# Substitutions in a minibinder against a bacterial peptidyl-prolyl cis-trans isomerase

An arginine projects from a strand of this bacterial peptidyl-prolyl cis-trans isomerase, beside an aromatic pocket bordered by loops and a short helix. An 82-residue helical minibinder lays a loop across the site. All structures are computed, and every verdict on binding comes from a prediction rather than a measurement.

Target sequence: MGKTAVIKTSRGDITVALEGNLTPKTVSNFIALAHTGFYDGLTFHRREEGFVIQGGDPNGNGSGGSGYTVDAEIVPELRHEAYVIATARLADQVNPTRASSGSQFYITLAAAPFLDGAYTVFGRVIDGTDVVDAILVGDEIVTVEIR

Starting binder: MSLEEIKKEFEEILKTENPDELIDKMLKLFKEIGVPTVTSGIQSKEGMKNLAKKYNLTLEDLRNIFMEEFEMFLKYLKDKNQ

This is the structural model for those sequences.
């Protein structure tokens, strides 16, 4: 799974190297959703300055998803450095295995080591960090291309 | 607010016995101090109410969710102060 995703947004393109060998379930699911057009027209519904942008929720408010979860793939090699892509998930109280949202993801704007060990990181931005920095709430995912 | 004042306020709010009031006060505190969360469903009052309904959460369950998020915040502060 040495694939690359191009997240085409209303602000430009974000190119992500997917960690298919280390997080095969998470990457396979992301690719499947991309191929079906699941992300097309969804928004980045949240931006926290100096922390993350977040998207991939068909409800556009953090409450929705794909209708299923993906097993956690939390590996020490994949840390929350700046400009990585990772999955959101429900709190430990209702989700003790820390299973990922099937669709909600965030991209870090800065290193966030306090999240290491707690969330699945599945890729890193290799081009378009300026686009990531420019994303505002309501900006759209036009489509996700797998290369 | 100092870290000691934040901890004291958090613990005081945690004692709230009305679930809606607990949620309101805690989300207000978390927004005020900038708790950096990527946990689904706890970023708004509506989200927390939906979560509580879906999973039939007790008051103690809500307290546990907020305690986990506050623990993540303390880790965040420790990392920034290295």
């Amino acid at each position: 799974m040495g694939k690359t995703a191009v997240i085409k947004t209303s602000r430009g393109d974000i190119t992500v190297a997917l960690e298919g060998n280390l997080t095969p379930k998470t990457v396979s699911n992301f690719i499947a959703l991309a191929h079906t057009g699941f992300y097309d027209g969804l928004t980045f519904h949240r931006r926290e300055e100096g922390f993350v942008i977040q998207g991939g929720d068909p409800n556009g408010n953090g409450s929705g998803g794909s209708g299923y979860t993906v097993d956690a793939e939390i590996v020490p090699e994949l840390r929350h450095e700046a400009y990585v892509i990772a999955t959101a998930r429900l709190a430990d109280q209702v989700n003790p295995t820390r299973a990922s949202s099937g669709s909600q993801f965030y991209i870090t704007l800065a290193a966030a080591p306090f999240l290491d060990g707690a969330y699945t990181v599945f890729g890193r931005v290799i081009d378009g960090t300026d686009v990531v920095d420019a994303i505002l709430v309501g900006d759209e995912i036009v489509t996700v291309e797998i290369r | 607010m100092s870290l000691e004042e934040i901890k004291k306020e958090f613990e005081e709010i945690l004692k709230t016995e009305n679930p809606d009031e607990l949620i309101d006060k805690m989300l207000k505190l978390f927004k005020e101090i900038g708790v950096p969360t990527v946990t689904s469903g706890i970023q708004s009052k509506e989200g927390m109410k939906n979560l509580a309904k879906k999973y039939n959460l007790t008051l103690e369950d809500l307290r546990n969710i907020f305690m986990e998020e506050f623990e993540m915040f303390l880790k965040y502060l420790k990392d920034k102060n290295q």

Initially, the binder's T37 backbone hydrogen-bonds to that arginine, R46. Binder V38 sits among target F51, V52, Y106, L115 and Y119, while the binder's fourth helix runs past target residues 91–93 and 113–115. Each mutant is compared with the template, the best design so far. All substitutions are in the binder.

## T37V/S40E

T37V/S40E scores level with the template, which is retained. Both positions lie in the binder loop. V37 preserves the backbone hydrogen bond to target R46, which needs no threonine hydroxyl. E40 keeps the main-chain pairing with target R89, trading serine's additional hydrogen bond for broader contact with target R89, L90 and Q104.

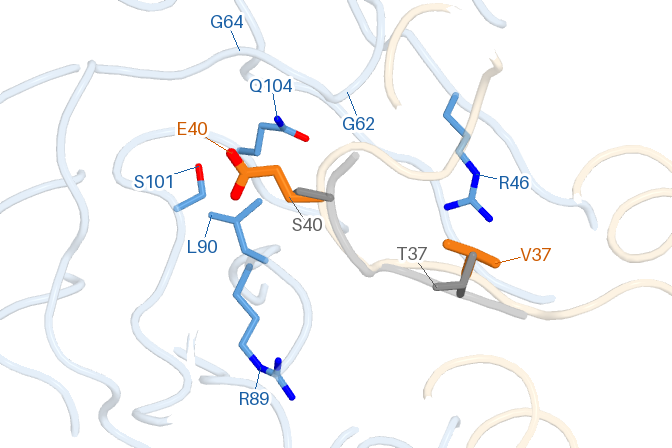
T37V/S40E near target R46, R89, L90 and Q104, with old side chains gray, new ones orange and target residues blue. Throughout, dashed lines are the polar contacts of just the one model drawn; only those that persist from model to model count as bonds in the text.

## N64K

N64K, in the fourth helix, is predicted to be tolerated without benefit and is not kept. Lysine rests against target Q93 as asparagine does, and its charge finds no new partner.

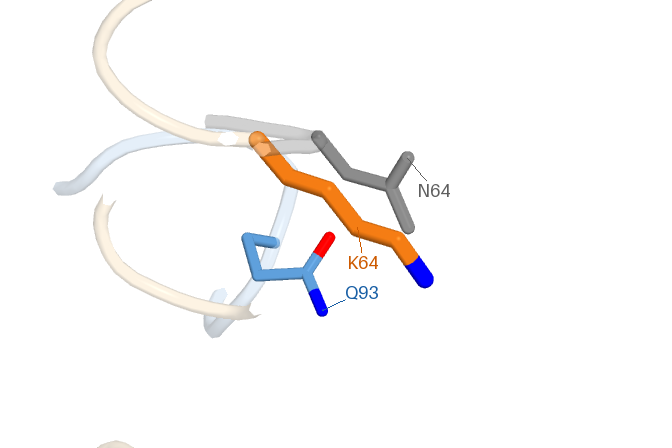
N64K beside target Q93.

## S40N/N64H/I65R/E68K

S40N/N64H/I65R/E68K scores far below the template, with no reliable placement on the target. It alters the loop residue paired with target R89 and the helix face against target A91, D92 and Q93. E68K could in principle relieve repulsion from target D92, while I65R puts charge into a nonpolar contact. Their individual effects cannot be separated.

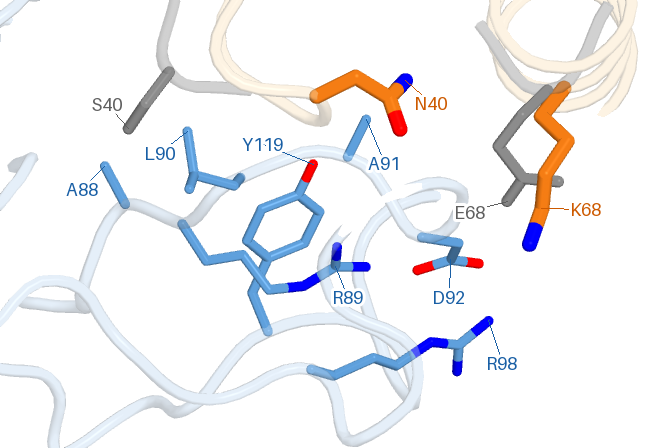
S40N and E68K, laid onto the template's pose, near target R89, L90, A91 and D92.

## T37V/T39N/S40E/Q43H

With T37V/T39N/S40E/Q43H, the modelled interface improves, and this mutant becomes the template. N39 gives up threonine's contacts with target L90 and A91 but lies against target Y119, still hydrogen-bonded to it. H43 keeps glutamine's contact with target R46 and adds a hydrogen bond to target H45. V37 and E40 preserve their backbone bonds.

Elsewhere, binder S44 bonds to the target N61 backbone, and binder L51 meets target S63 and L90. Since T37V/S40E alone is neutral, the gain probably requires T39N, Q43H or both.

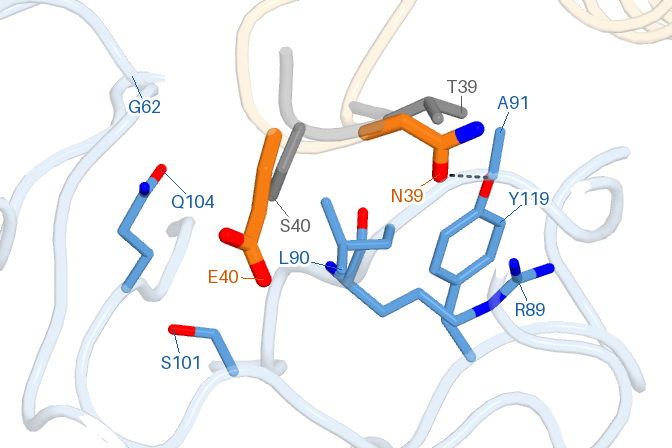
S40E and T39N near target R89, L90, A91 and Y119.

## E40P

E40P is predicted to be severely damaging. Proline still touches target A88, R89 and L90, but the main-chain hydrogen bond to R89 disappears, and binder N39, H43 and L51 each lose contact. Proline lacks an amide hydrogen and restricts the backbone, either of which could disrupt this pairing.

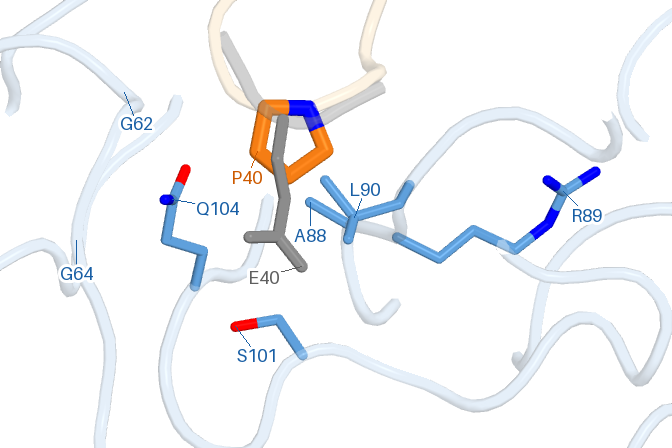
E40P among target A88, R89, L90 and Q104.

## D61F/K75R

Predicted binding is much weaker for D61F/K75R, both in the fourth helix. F61 lies against target Q93 but cannot reproduce aspartate's hydrogen bond, and R75 only grazes target F114, which lysine contacts more fully. Binder S44 also loses its bond to target N61. Either substitution could be responsible.

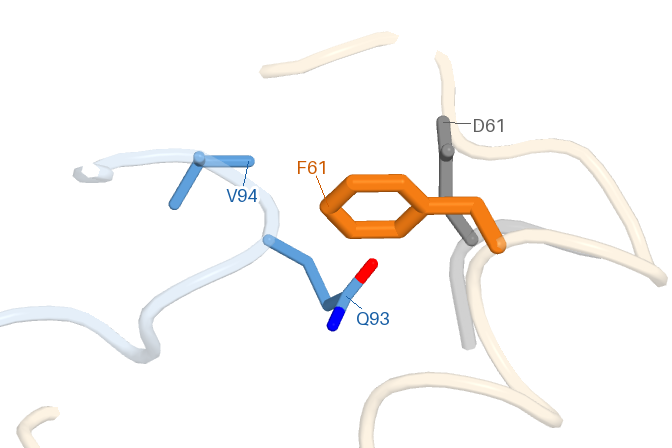
D61F near target Q93 and V94.

## I65Q

I65Q scores below the template. Isoleucine in the fourth helix spans target A91 and Q93, whereas glutamine retains only A91, and the binder loop's contacts rearrange. A polar amide seems a poor replacement for a branched hydrocarbon here.

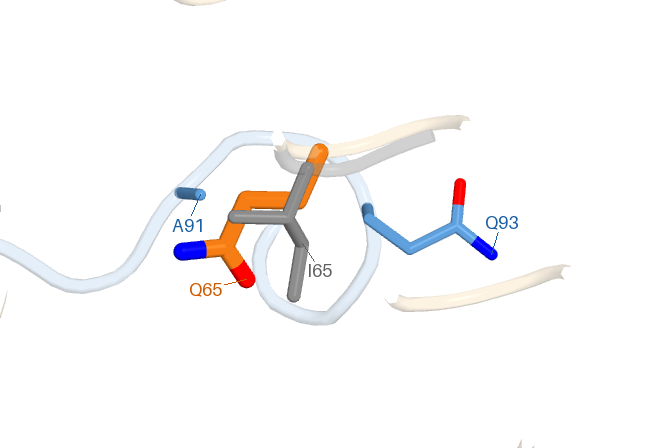
I65Q beside target A91 and Q93.

## P36E/V38P/I65A/Y76R

The modelled interface deteriorates sharply with P36E/V38P/I65A/Y76R, leaving the binding geometry uncertain. In the template, P36 touches target F51 and F114, V38 fills the aromatic pocket, I65 covers target A91, and Y76 meets target F114. Adding charges, constraining the loop and shortening I65 plausibly erode this nonpolar contact together.

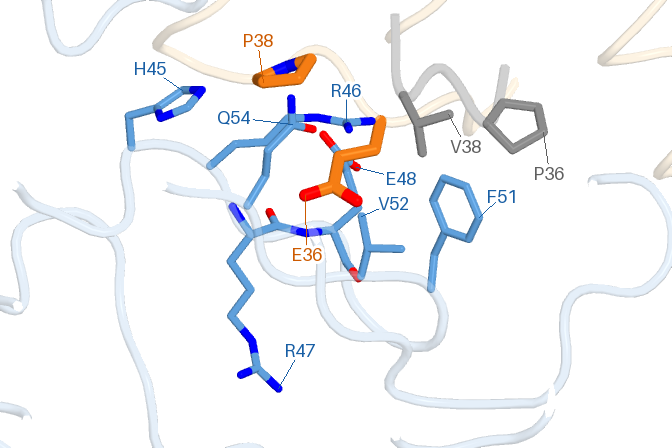
V38P and P36E, laid onto the template's pose, near target R46, E48, F51 and V52.

## L51F

L51F, in the third helix, weakens predicted binding. The ring keeps target L90 and reaches V94 but abandons S63, while binder S44 loses its bond to target N61. Leucine apparently fits better between these target loops.

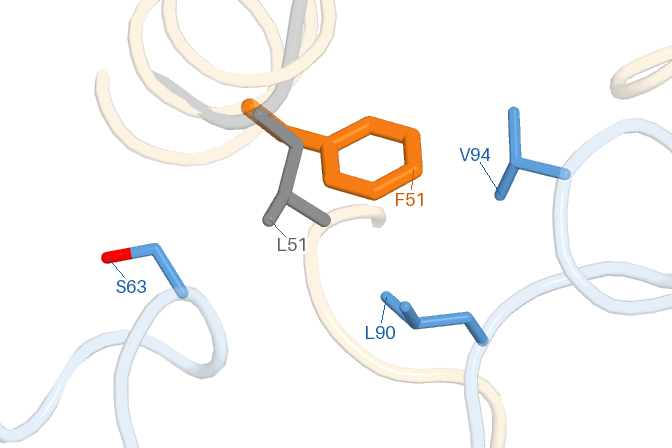
L51F among target S63, L90 and V94.

## P36L/G41T/E46S/E68N

P36L/G41T/E46S/E68N falls far below the template and yields no dependable pose. In the template, G41 pairs its backbone with target G62, an approach that threonine might obstruct. P36 touches target F51 and F114, E68 bonds to the target D92 backbone despite their like charges, and E46 scarcely reaches target N61. No substitution is isolated as the cause.

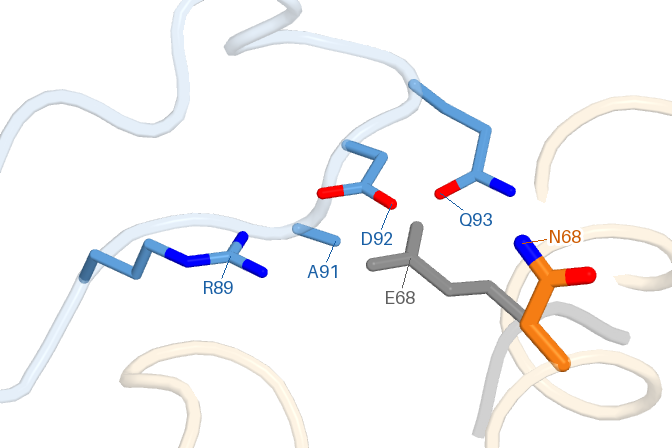
E68N near target A91, D92 and Q93.

## E40Y/E46T/N50A/L57I

For E40Y/E46T/N50A/L57I, predicted binding is much weaker. Y40 retains glutamate's contacts and adds a hydrogen bond to target S101, and I57 moves closer to target V94. T46 and A50, like their predecessors, remain marginal to the target loop bearing N61 and S63. These contacts do not explain the decline.

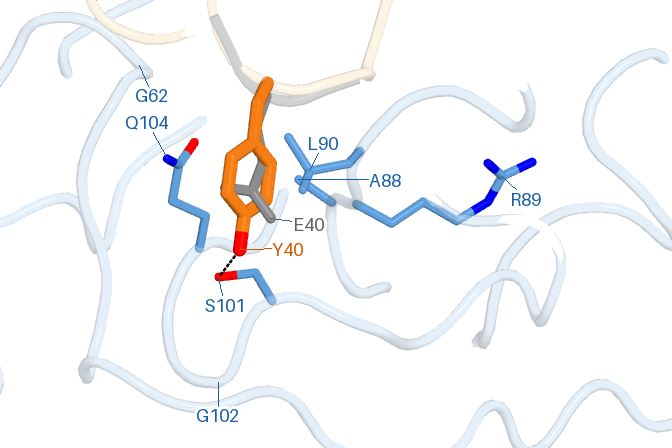
E40Y near target A88, R89, L90 and S101.

## D79Y

D79Y is predicted to be advantageous and is carried forward. Near the end of the fourth helix, aspartate hydrogen-bonds to the target F114 backbone. Tyrosine instead lies against target P113 and F114. Covering these rings with an aromatic side chain appears to outweigh the lost bond.

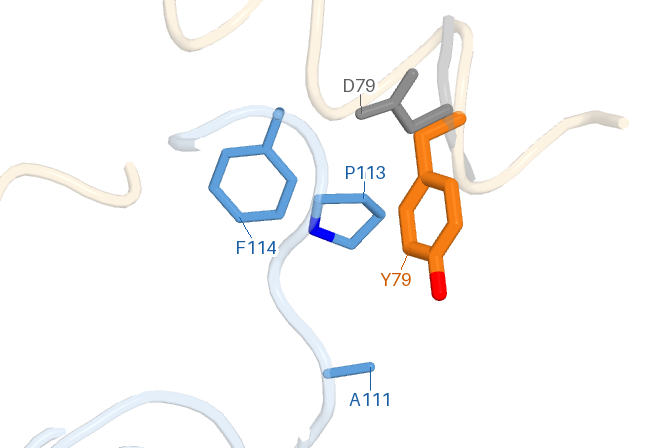
D79Y near target A111, P113 and F114.

## E40W

E40W scores far below the template. The backbone bond to target R89 survives, but of the packing against target A88, R89 and L90, only A88 remains. Binder V38 also loses target V52. The bulky indole may unseat the loop, suggesting that main-chain pairing alone is insufficient.

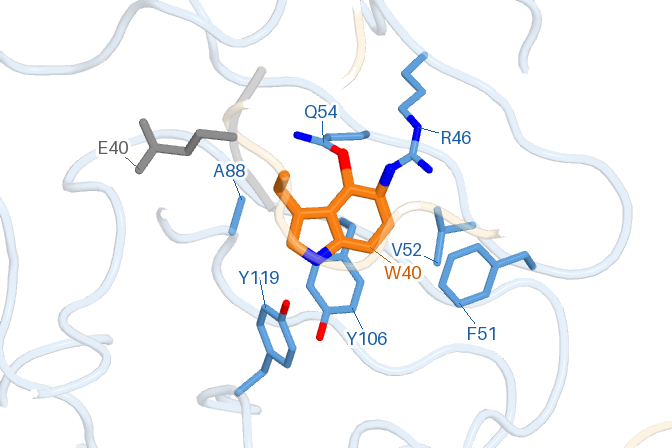
E40W, shown with target R46, F51, V52, A88 and Y119.

## V37L/V38H/D61Q/I65F

V37L/V38H/D61Q/I65F is predicted to be highly damaging, and the complex has no well-defined arrangement. V38H puts a larger, polar ring at the pocket position, next to the V37 backbone bond to target R46. D61Q and I65F lengthen or enlarge side chains facing target Q93. Crowding is plausible at either site but unproven.

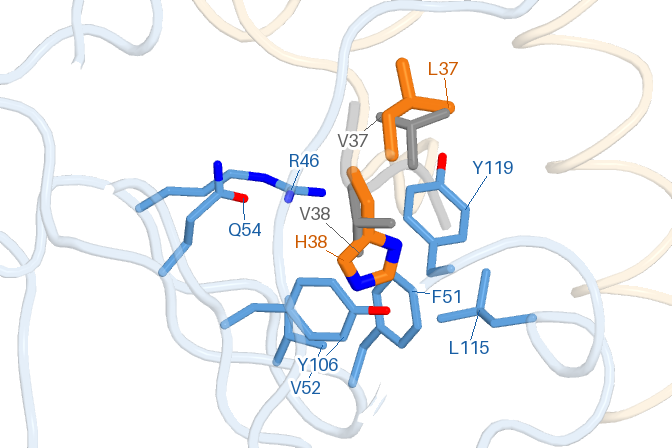
V38H and V37L near target R46, F51, V52, Y106 and Y119.

## K31M/E46K/N50D/L51A

With K31M/E46K/N50D/L51A, the modelled interface deteriorates markedly. M31, in the second helix, cannot form lysine's salt bridge to target E48. A51 loses leucine's contacts with target S63 and L90, D50 makes no lasting contact, and K46 stays peripheral. Binder H43 gains hydrogen bonds to target R46 and Q54, apparently too little to offset the lost bridge and packing.

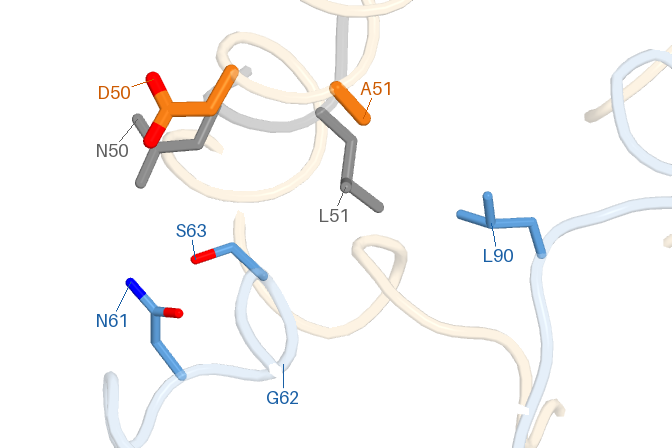
L51A and N50D near target N61, S63 and L90.

## S44N/N50E

S44N/N50E scores above the template and replaces it. In the loop, N44 exchanges serine's hydrogen bond to the target N61 backbone for side-chain contact. In the third helix, E50 hydrogen-bonds to target N61 and S63, which asparagine only brushes. Glutamate's longer reach is a likely contributor, although neither substitution is tested alone.

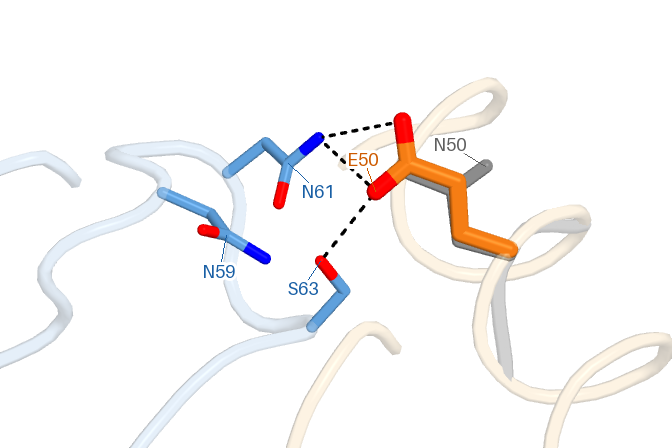
N50E near target N59, N61 and S63.

## I65V

I65V leaves predicted binding essentially unchanged, so isoleucine stays. Valine maintains contact with both target A91 and Q93. Alongside I65Q, this suggests that branched, nonpolar character matters more than isoleucine's extra carbon.

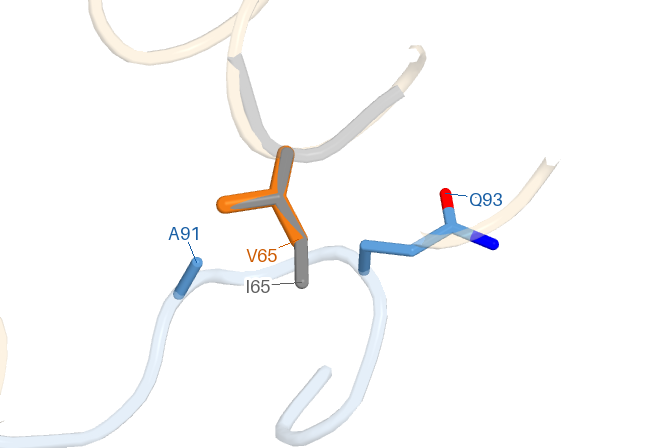
I65V beside target A91 and Q93.

## The resulting design

The best design carries T37V/T39N/S40E/Q43H/S44N/N50E/D79Y. It scores far above the starting binder, and its interface is predicted with confidence.

Final binder: MSLEEIKKEFEEILKTENPDELIDKMLKLFKEIGVPVVNEGIHNKEGMKELAKKYNLTLEDLRNIFMEEFEMFLKYLKYKNQ

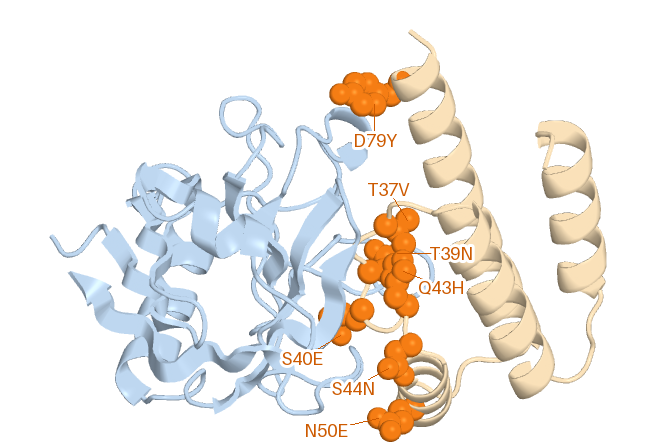
The final complex, with the target pale blue, the binder pale orange and side chains differing from the start as orange spheres.

## What the predictions favor

The predictions favor a binder loop whose backbone bonds to target R46, R89 and G62 through positions 37, 40 and 41. Serine or glutamate suits position 40, whereas proline and tryptophan are damaging. N39 and H43 provide polar contacts to target Y119 and R46. P36, the pocket-filling V38 and G41 are prudent to retain, although they are changed only in combinations.

Around this loop, the models prefer leucine to phenylalanine at 51, against target S63 and L90, and isoleucine or valine to glutamine at 65, against target A91 and Q93. They favor tyrosine at 79, covering target P113 and F114 beside binder M72 and Y76. Polar reach toward target N61 and S63, supplied by N44 with E50, is also favored, while position 64 accepts lysine. Less certainly, the bonds from binder K31 to target E48 and binder D61 to target Q93 merit preservation. The clearest things to avoid are broken backbone pairing, excess bulk at 40 or 51, and a polar side chain at 65.